Target, a DUF1488 family protein from Burkholderiaceae: MDSTVDSVTGEQIQFTPAIYSEDDGVLFSAYDTSFGYHAFALSYEAACEHLGARNQEREQVLLAFQLNHPRIARAIRTKALPADGRRVVLEAADFA

Starting nanobody, numbered sequentially along the chain: EVQLVESGGGLVQAGGSLRLSCVASGITGPLIAMAWYRQPPGNERDWVATIRLEEPIYADSVKGRFTVSRDNAKNTLYLQMNSLEPEDTATYYCWDEFRQIWGQGTLVTVSS

The predicted pose of the binder on its target:
Amino acid sequence: MDSTVDSVTGEQIQFTPAIYSEDDGVLFSAYDTSFGYHAFALSYEAACEHLGARNQEREQVLLAFQLNHPRIARAIRTKALPADGRRVVLEAADFA
Amino acid sequence: EVQLVESGGGLVQAGGSLRLSCVASGITGPLIAMAWYRQPPGNERDWVATIRLEEPIYADSVKGRFTVSRDNAKNTLYLQMNSLEPEDTATYYCWDEFRQIWGQGTLVTVSS
């Protein structure tokens, strides 16, 4: 049996408080010593399809963000991170 | 027209202090998530500090020496830089994370 130990440490990535954006999803930033500081949007589809949000309401998607930091950290590590501060969207596919 | 304009840069000796300002104009609504970045000569931009709502967050390299703050009545973001080191030499940029807008930058040179 292949045990996939998630050696990507969610504890090493620090998350800022999230901001709900009606148009852009759950906006947050993450930082650690290896990739610096980068801005993200968690898409509503990802929150609902993979992270337990019942709907796209503010409270639901913010809770999904708060309860799923390790999965979000894993998704972040699969993304190319631009140096120019542009926001990276975490889509449902990033959690499949 | 939405603009961020930085000021306060200059030449300072190691150990000195500077205060940078970033004035936001043409923006309706509050400044929610604002950051300072810096670009050392010949390098990519590096994050320095962010203030989200009321909570400041700092890069490890500036923690304890730099303080980010803002005055929402003036739409102004500040960076107080103390105990400056030559490694702090860079062009400093203001960034509105929510609106995805950069300022033009202000140069800080720290001589030894």
């Amino acid at each position: 049996m292949d045990s996939t130990v998630d050696s990507v440490t969610g504890e090493q990535i620090q998350f800022t408080p999230a901001i709900y954006s009606e148009d852009d999803g759950v906006l947050f930033s993450a930082y650690d010593t290896s990739f610096g500081y980068h801005a993200f949007a968690l898409s509503y589809e990802a929150a609902c399809e993979h992270l337990g949000a019942r709907n796209q309401e503010r409270e639901q998607v913010l809770l999904a963000f708060q309860l799923n930091h390790p999965r979000i950290a894993r998704a972040i590590r699969t993304k190319a991170l631009p140096a120019d501060g542009r926001r990276v969207v975490l889509e449902a596919a990033d959690f499949a | 027209e939405v603009q961020l304009v930085e000021s306060g840069g200059g030449l300072v000796q190691a150990g000195g202090s500077l205060r940078l300002s970033c004035v936001a104009s043409g923006i309706t609504g509050p400044l929610i998530a604002m950051a300072w970045y810096r670009q050392p000569p010949g390098n990519e931009r590096d994050w320095v500090a962010t203030i989200r709502l009321e909570e400041p967050i700092y890069a490890d390299s500036v923690k304890g020496r730099f303080t980010v703050s803002r005055d929402n009545a003036k739409n102004t973001l500040y960076l107080q830089m103390n105990s400056l080191e030559p490694e702090d030499t860079a062009t400093y940029y203001c960034w509105d994370e929510f609106r995805q807008i950069w300022g033009q930058g202000t140069l800080v040179t720290v001589s030894s």

Every structure and outcome here is a computed prediction, with nothing measured at the bench.

## Step 1: Phe98 to Gly

Changing the binder's Phe98 to Gly, in CDR3, was predicted to be deleterious. The ring had rested against the target's Leu27, and the variant could not be placed with confidence. Removing the side chain probably cost nonpolar contact and loosened the loop.

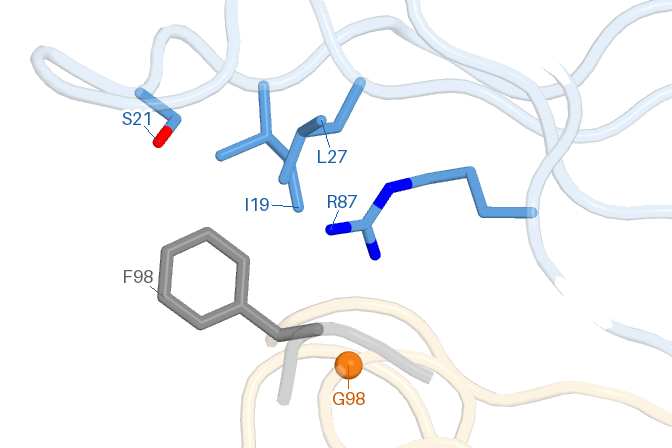
Phe98 to Gly near Ile19, Leu27 and Arg87, with the old side chain gray, the new one orange and target residues blue. These views use one predicted model apiece and draw its polar contacts as dashes; the description keeps to bonds found in a majority of the models.

## Step 2: Phe98 to Glu

Phe98 to Glu was predicted to be neutral, and Phe stayed. Glu gave up the contact with the target's Leu27, but its backbone formed a hydrogen bond to the target's Arg87, which may have offset the loss.

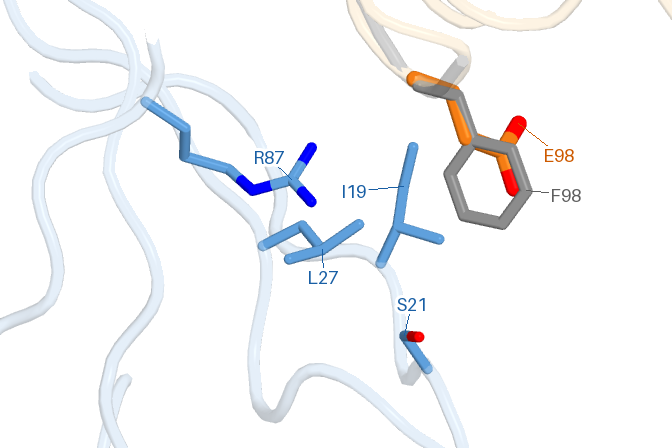
Phe98 to Glu, with the target's Leu27 and Arg87.

## Step 3: Trp95 to Lys

Trp95 to Lys, in CDR3, came out far behind in the prediction. The indole had lain against Gly85 in a target loop, and with Lys there was no reliable pose. Glycine leaves its backbone exposed, a surface that likely suits a flat ring better than a flexible, charged chain.

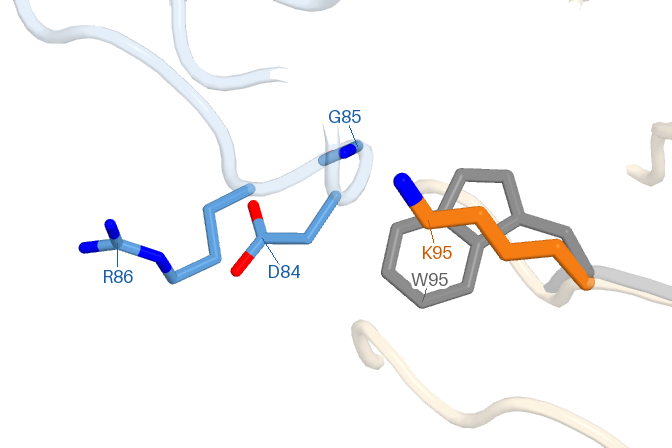
Trp95 to Lys, laid onto the earlier pose beside the target's Asp84, Gly85 and Arg86.

## Step 4: Arg52 to Trp

With Arg52 changed to Trp in CDR2, the design came out far ahead in the prediction and became the best design so far. Arg had hydrogen-bonded to the target's Thr16 and Ser29 and to the backbone of Pro17 and Leu27, while touching Thr16 and Phe28. Trp kept only the Pro17 bond but spread across Thr16, Pro17, Ile19, Phe28 and Ser29. Broad coverage of this partly nonpolar patch seemed to matter more than the polar network.

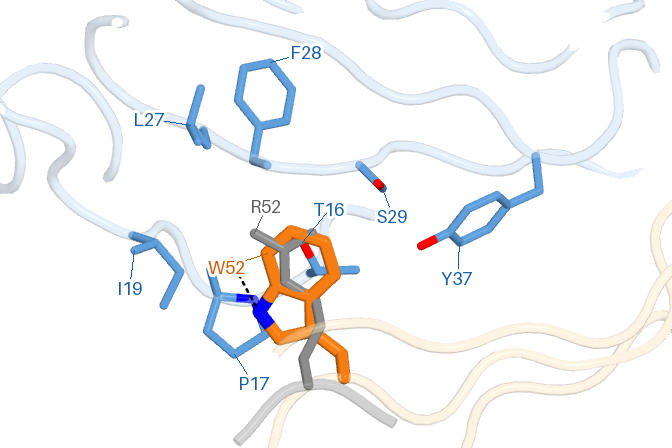
Arg52 to Trp among the target's Thr16, Pro17, Ile19, Phe28 and Ser29.

## Step 5: Phe98 to Asp

Phe98 to Asp was predicted to be deleterious. In the Trp52 design, Phe touched the target's Leu27 and bonded through its backbone to Arg87, whereas Asp only grazed Arg87. A new contact between the binder's Trp47 and the target's Gly36 did not compensate. Asp, shorter than Glu, may hold its charge too near the backbone.

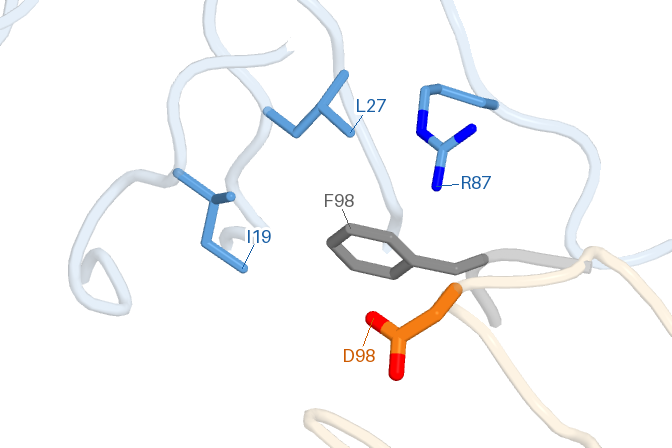
Phe98 to Asp near the target's Ile19, Leu27 and Arg87.

## Step 6: Trp52 to Ser

The prediction put Trp52 to Ser far behind. No dependable pose remained, presumably because so small a side chain could not cover the target surface from Thr16 and Pro17 across to Ile19 and Phe28.

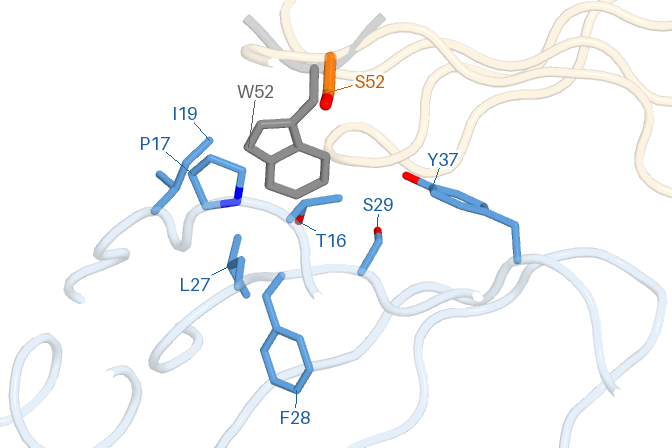
Trp52 to Ser, facing the target's Thr16, Pro17, Ile19 and Phe28.

## Step 7: Thr50 to Arg

Thr50 to Arg, in CDR2, was predicted to be strongly deleterious. Thr had fitted against Tyr37 on a target strand, while the variant's placement was uncertain. There may be too little room here for a long, charged residue.

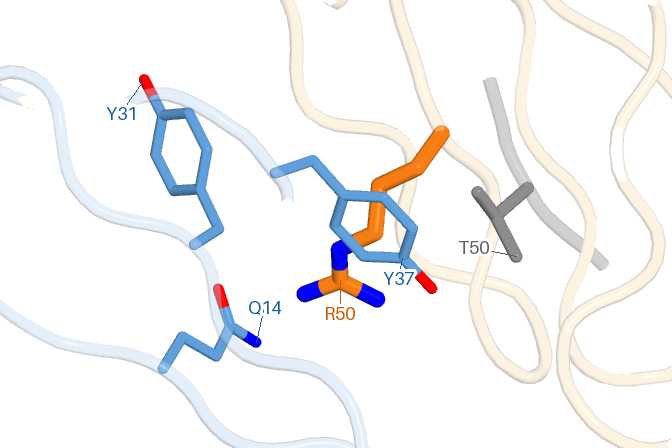
Thr50 to Arg beside the target's Tyr31 and Tyr37.

## Step 8: Glu97 to Lys

Reversing a CDR3 charge, Glu97 to Lys, left the design far behind in the prediction, without a trustworthy pose. Glu had hydrogen-bonded to the target's Ser29 and Tyr37 and touched Tyr37 and Ala39. Lys cannot accept hydrogen bonds from those hydroxyls, and the target's nearby Arg87 might also repel it.

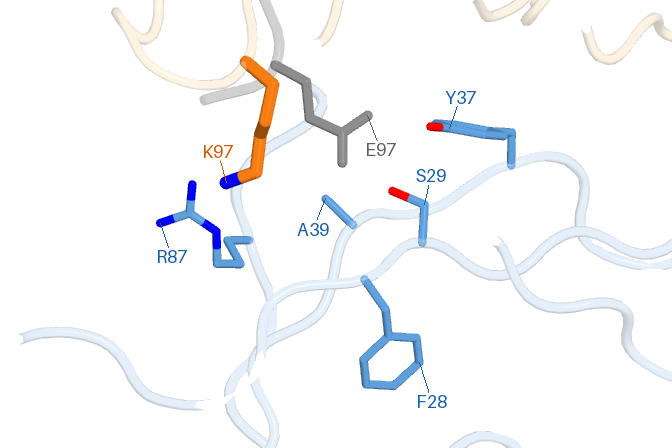
Glu97 to Lys, laid onto the earlier pose near the target's Ser29, Tyr37 and Arg87.

## Step 9: Phe98 to Leu

Phe98 to Leu was predicted to be beneficial and was carried forward alongside Trp52. Both residues touched the target's Leu27 and made the backbone bond to Arg87, so the contacts did not explain the gain. The branched side chain may simply fit better.

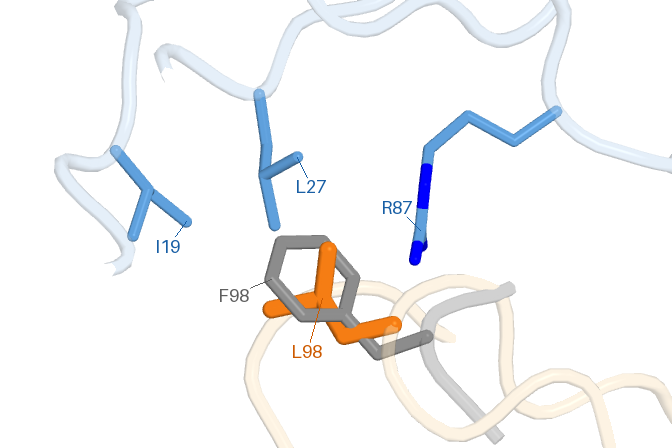
Phe98 to Leu, with the target's Ile19, Leu27 and Arg87.

## Step 10: Trp95 to Val

Trp95 to Val fell far behind in the prediction. As with Lys, the complex could not be modelled confidently. Being nonpolar was apparently not enough, and covering the target's Gly85 seemed to need the indole's reach and flat face.

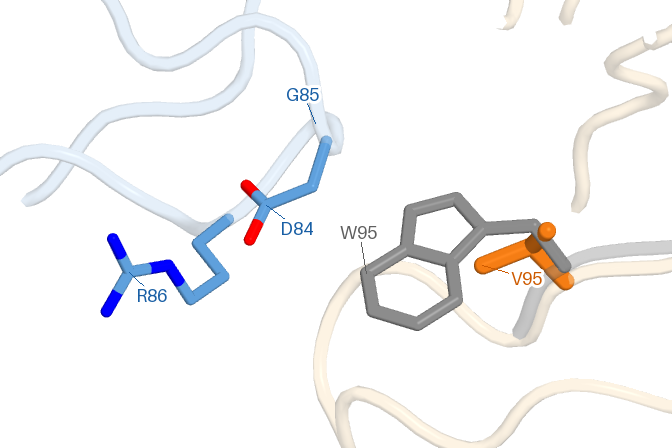
Trp95 to Val near the target's Asp84, Gly85 and Arg86.

## Step 11: Trp52 to His

Trp52 to His was predicted to be deleterious. His still touched the target's Thr16 and Ile19 and bonded to the Pro17 backbone, but no longer packed against Pro17 or Phe28. The binder's Leu53 and Leu98 picked up the target's Pro17 and Ile19 respectively, while hydrogen bonds from Leu98 to the target's Arg87 and from Gln100 to its Gly85 disappeared. The smaller, more polar ring probably filled the site less well.

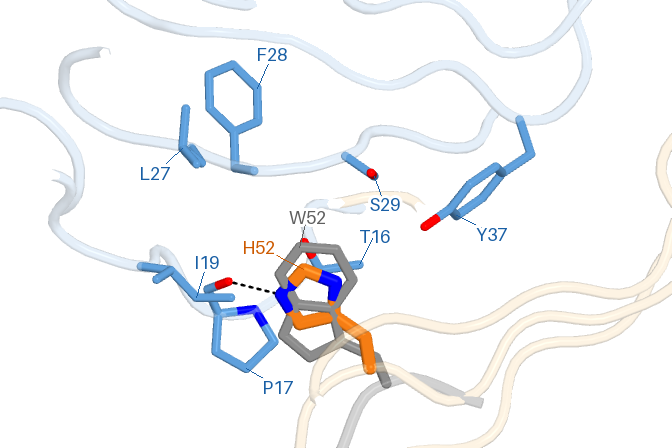
Trp52 to His among the target's Thr16, Pro17, Ile19 and Phe28.

## Step 12: Ile32 to Val

In CDR1, Ile32 to Val made no appreciable difference to the prediction, and Ile was kept. Either residue reached the target's Ile19, which the binder's Leu98 also touched in the variant. The extra carbon seemed dispensable.

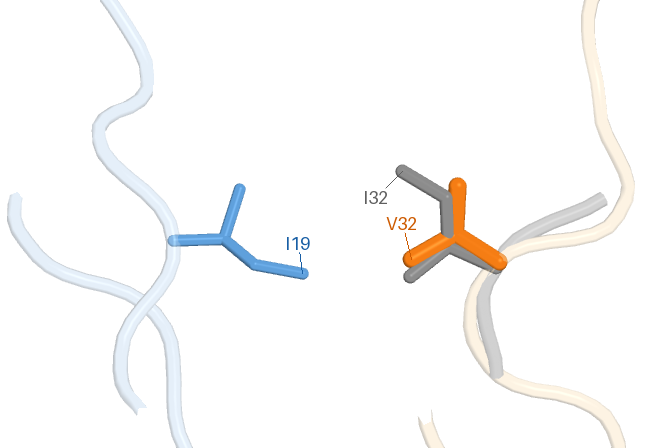
Ile32 to Val next to the target's Ile19.

## Step 13: Ile57 to Leu

Ile57 to Leu, in CDR2, came out behind in the prediction. The side chain switched from the target's Tyr31 to its Tyr37, and the binder's Leu98 gained contact with the target's Ile19. Since Ile and Leu are isomers, the branching that reached Tyr31 was probably what counted.

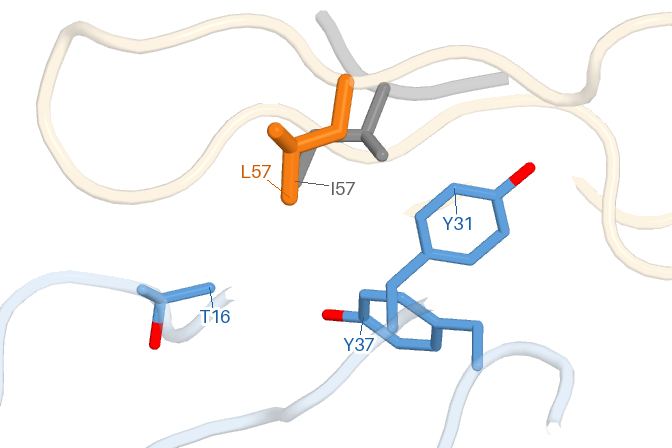
Ile57 to Leu, with the target's Tyr31 and Tyr37.

## Step 14: Leu98 to Gly

Leu98 to Gly was predicted to be strongly deleterious. The backbone bond to the target's Arg87 survived, but the Leu27 contact went, as did the bond from the binder's Gln100 to the target's Gly85 backbone. The binder's Leu53 newly touched the target's Ile19. As in step 1, position 98 appeared to need a side chain.

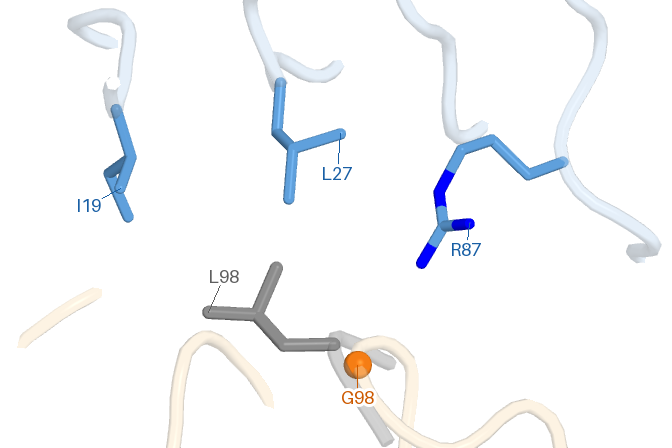
Leu98 to Gly near the target's Leu27 and Arg87.

## Step 15: Trp52 to Phe

Trp52 to Phe came out about level in the prediction, so Trp remained. Phe covered the target's Thr16, Pro17 and Ile19 but missed Phe28 and, having no ring NH, lost the Pro17 backbone bond. New contacts from the binder's Leu53 to Pro17 and Leu98 to Ile19 may have balanced this, although they had not sufficed with the more polar His.

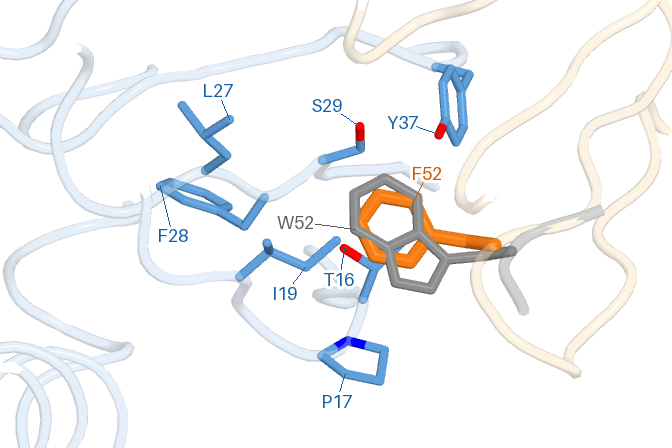
Trp52 to Phe among the target's Thr16, Pro17, Ile19 and Phe28.

## Step 16: Pro56 to Ile

Pro56 to Ile, in CDR2, was predicted to be beneficial and joined Trp52 and Leu98 in the best design so far. Neither residue made steady contact with the target, but other contacts shifted. The binder's Trp52 gained a hydrogen bond to the target's Thr16 and stopped packing against Pro17, while Leu53 settled onto Pro17 and Ile19. The binder's Glu97 let go of the target's Ser29 and Ala39. Removing proline's backbone constraint may have let CDR2 sit better.

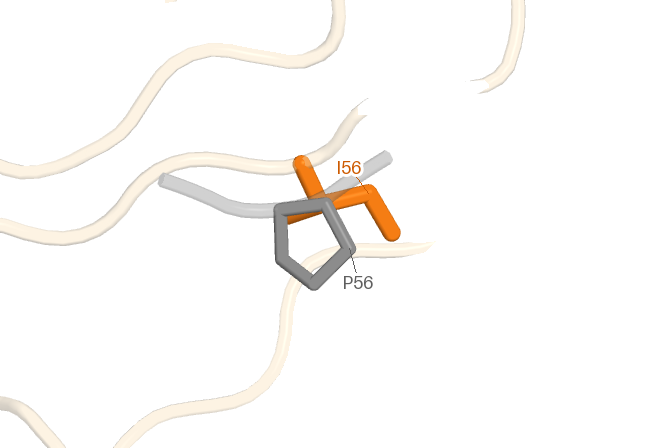
Pro56 to Ile, with no target residue close enough to be drawn.

## Step 17: Glu55 to Leu

Glu55 to Leu, also in CDR2, was predicted to be neutral and was not kept. Its contact moved from the target's Pro17 to Thr16, and the binder's Glu97 regained its bond to the target's Ser29. This position seemed tolerant of either chemistry.

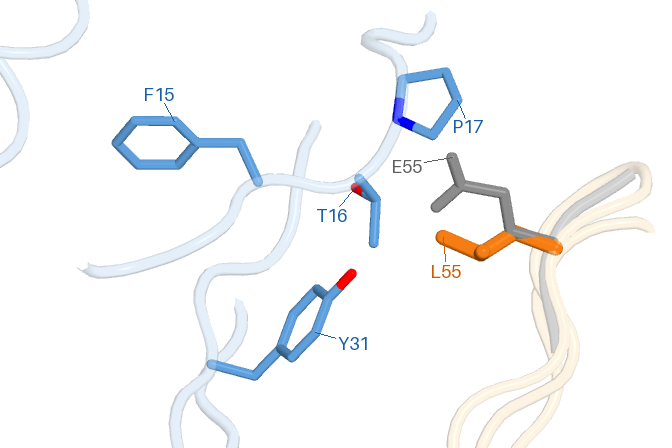
Glu55 to Leu beside the target's Thr16 and Pro17.

## Step 18: Trp52 to Phe

Repeated with Ile56 in place, Trp52 to Phe came out behind in the prediction. Phe touched the target's Thr16, Pro17, Ile19 and Phe28, but lost Trp's Leu27 contact and its hydrogen bonds to Thr16 and the Pro17 backbone. The binder's Glu97 recovered the target's Ser29 and Ala39 without closing the gap. The adjusted loop seemed to make fuller use of the indole, so a previously neutral change now carried a cost.

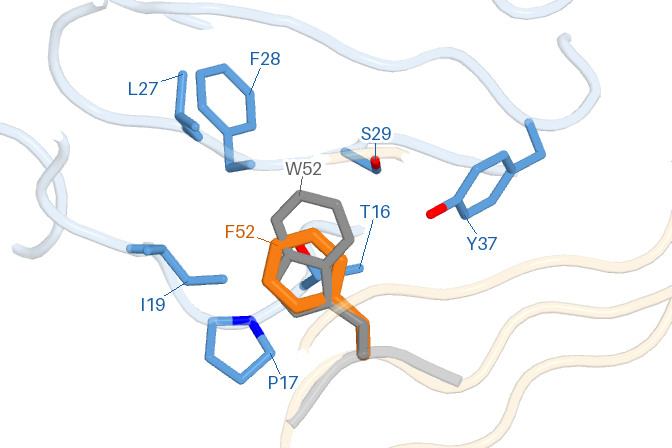
Trp52 to Phe near the target's Thr16, Pro17, Ile19, Leu27 and Phe28.

## The final design

The best design overall combined Arg52 to Trp, Pro56 to Ile and Phe98 to Leu. It came out far ahead of the start, with a confidently predicted interface.

Final sequence: EVQLVESGGGLVQAGGSLRLSCVASGITGPLIAMAWYRQPPGNERDWVATIWLEEIIYADSVKGRFTVSRDNAKNTLYLQMNSLEPEDTATYYCWDELRQIWGQGTLVTVSS

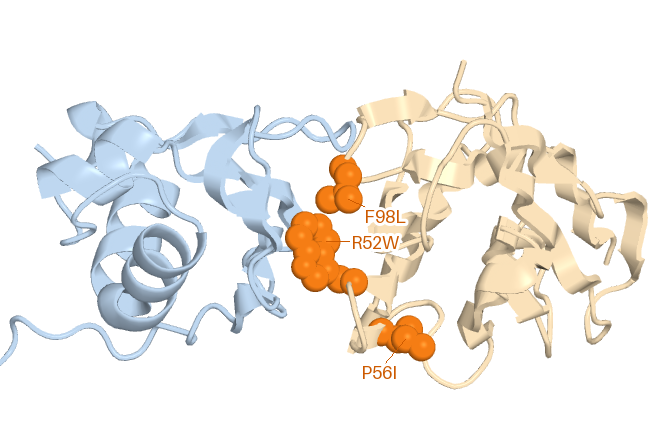
The final complex, with the target pale blue, the binder pale orange and the changed side chains as orange spheres.

## What the target wants

The predictions favored a large aromatic residue at binder position 52, preferably Trp, covering the target's Thr16, Ile19, Leu27 and Phe28 while donating a hydrogen bond to the Pro17 backbone. They also favored Trp95 over the target's Gly85, a compact Thr50 and a hydrogen-bond-accepting Glu97 at the target's Tyr37, and Ile57 against its Tyr31. Leu was preferred at 98, near the target's Ile19 and Leu27, with its backbone bonded to Arg87. Ile at 56 appeared to help indirectly, and positions 32 and 55 tolerated the changes tried.

The models argued against Ser or His at 52, Gly or Asp at 98, Leu at 57, Lys or Val at 95, and a long, positively charged side chain at 50 or 97.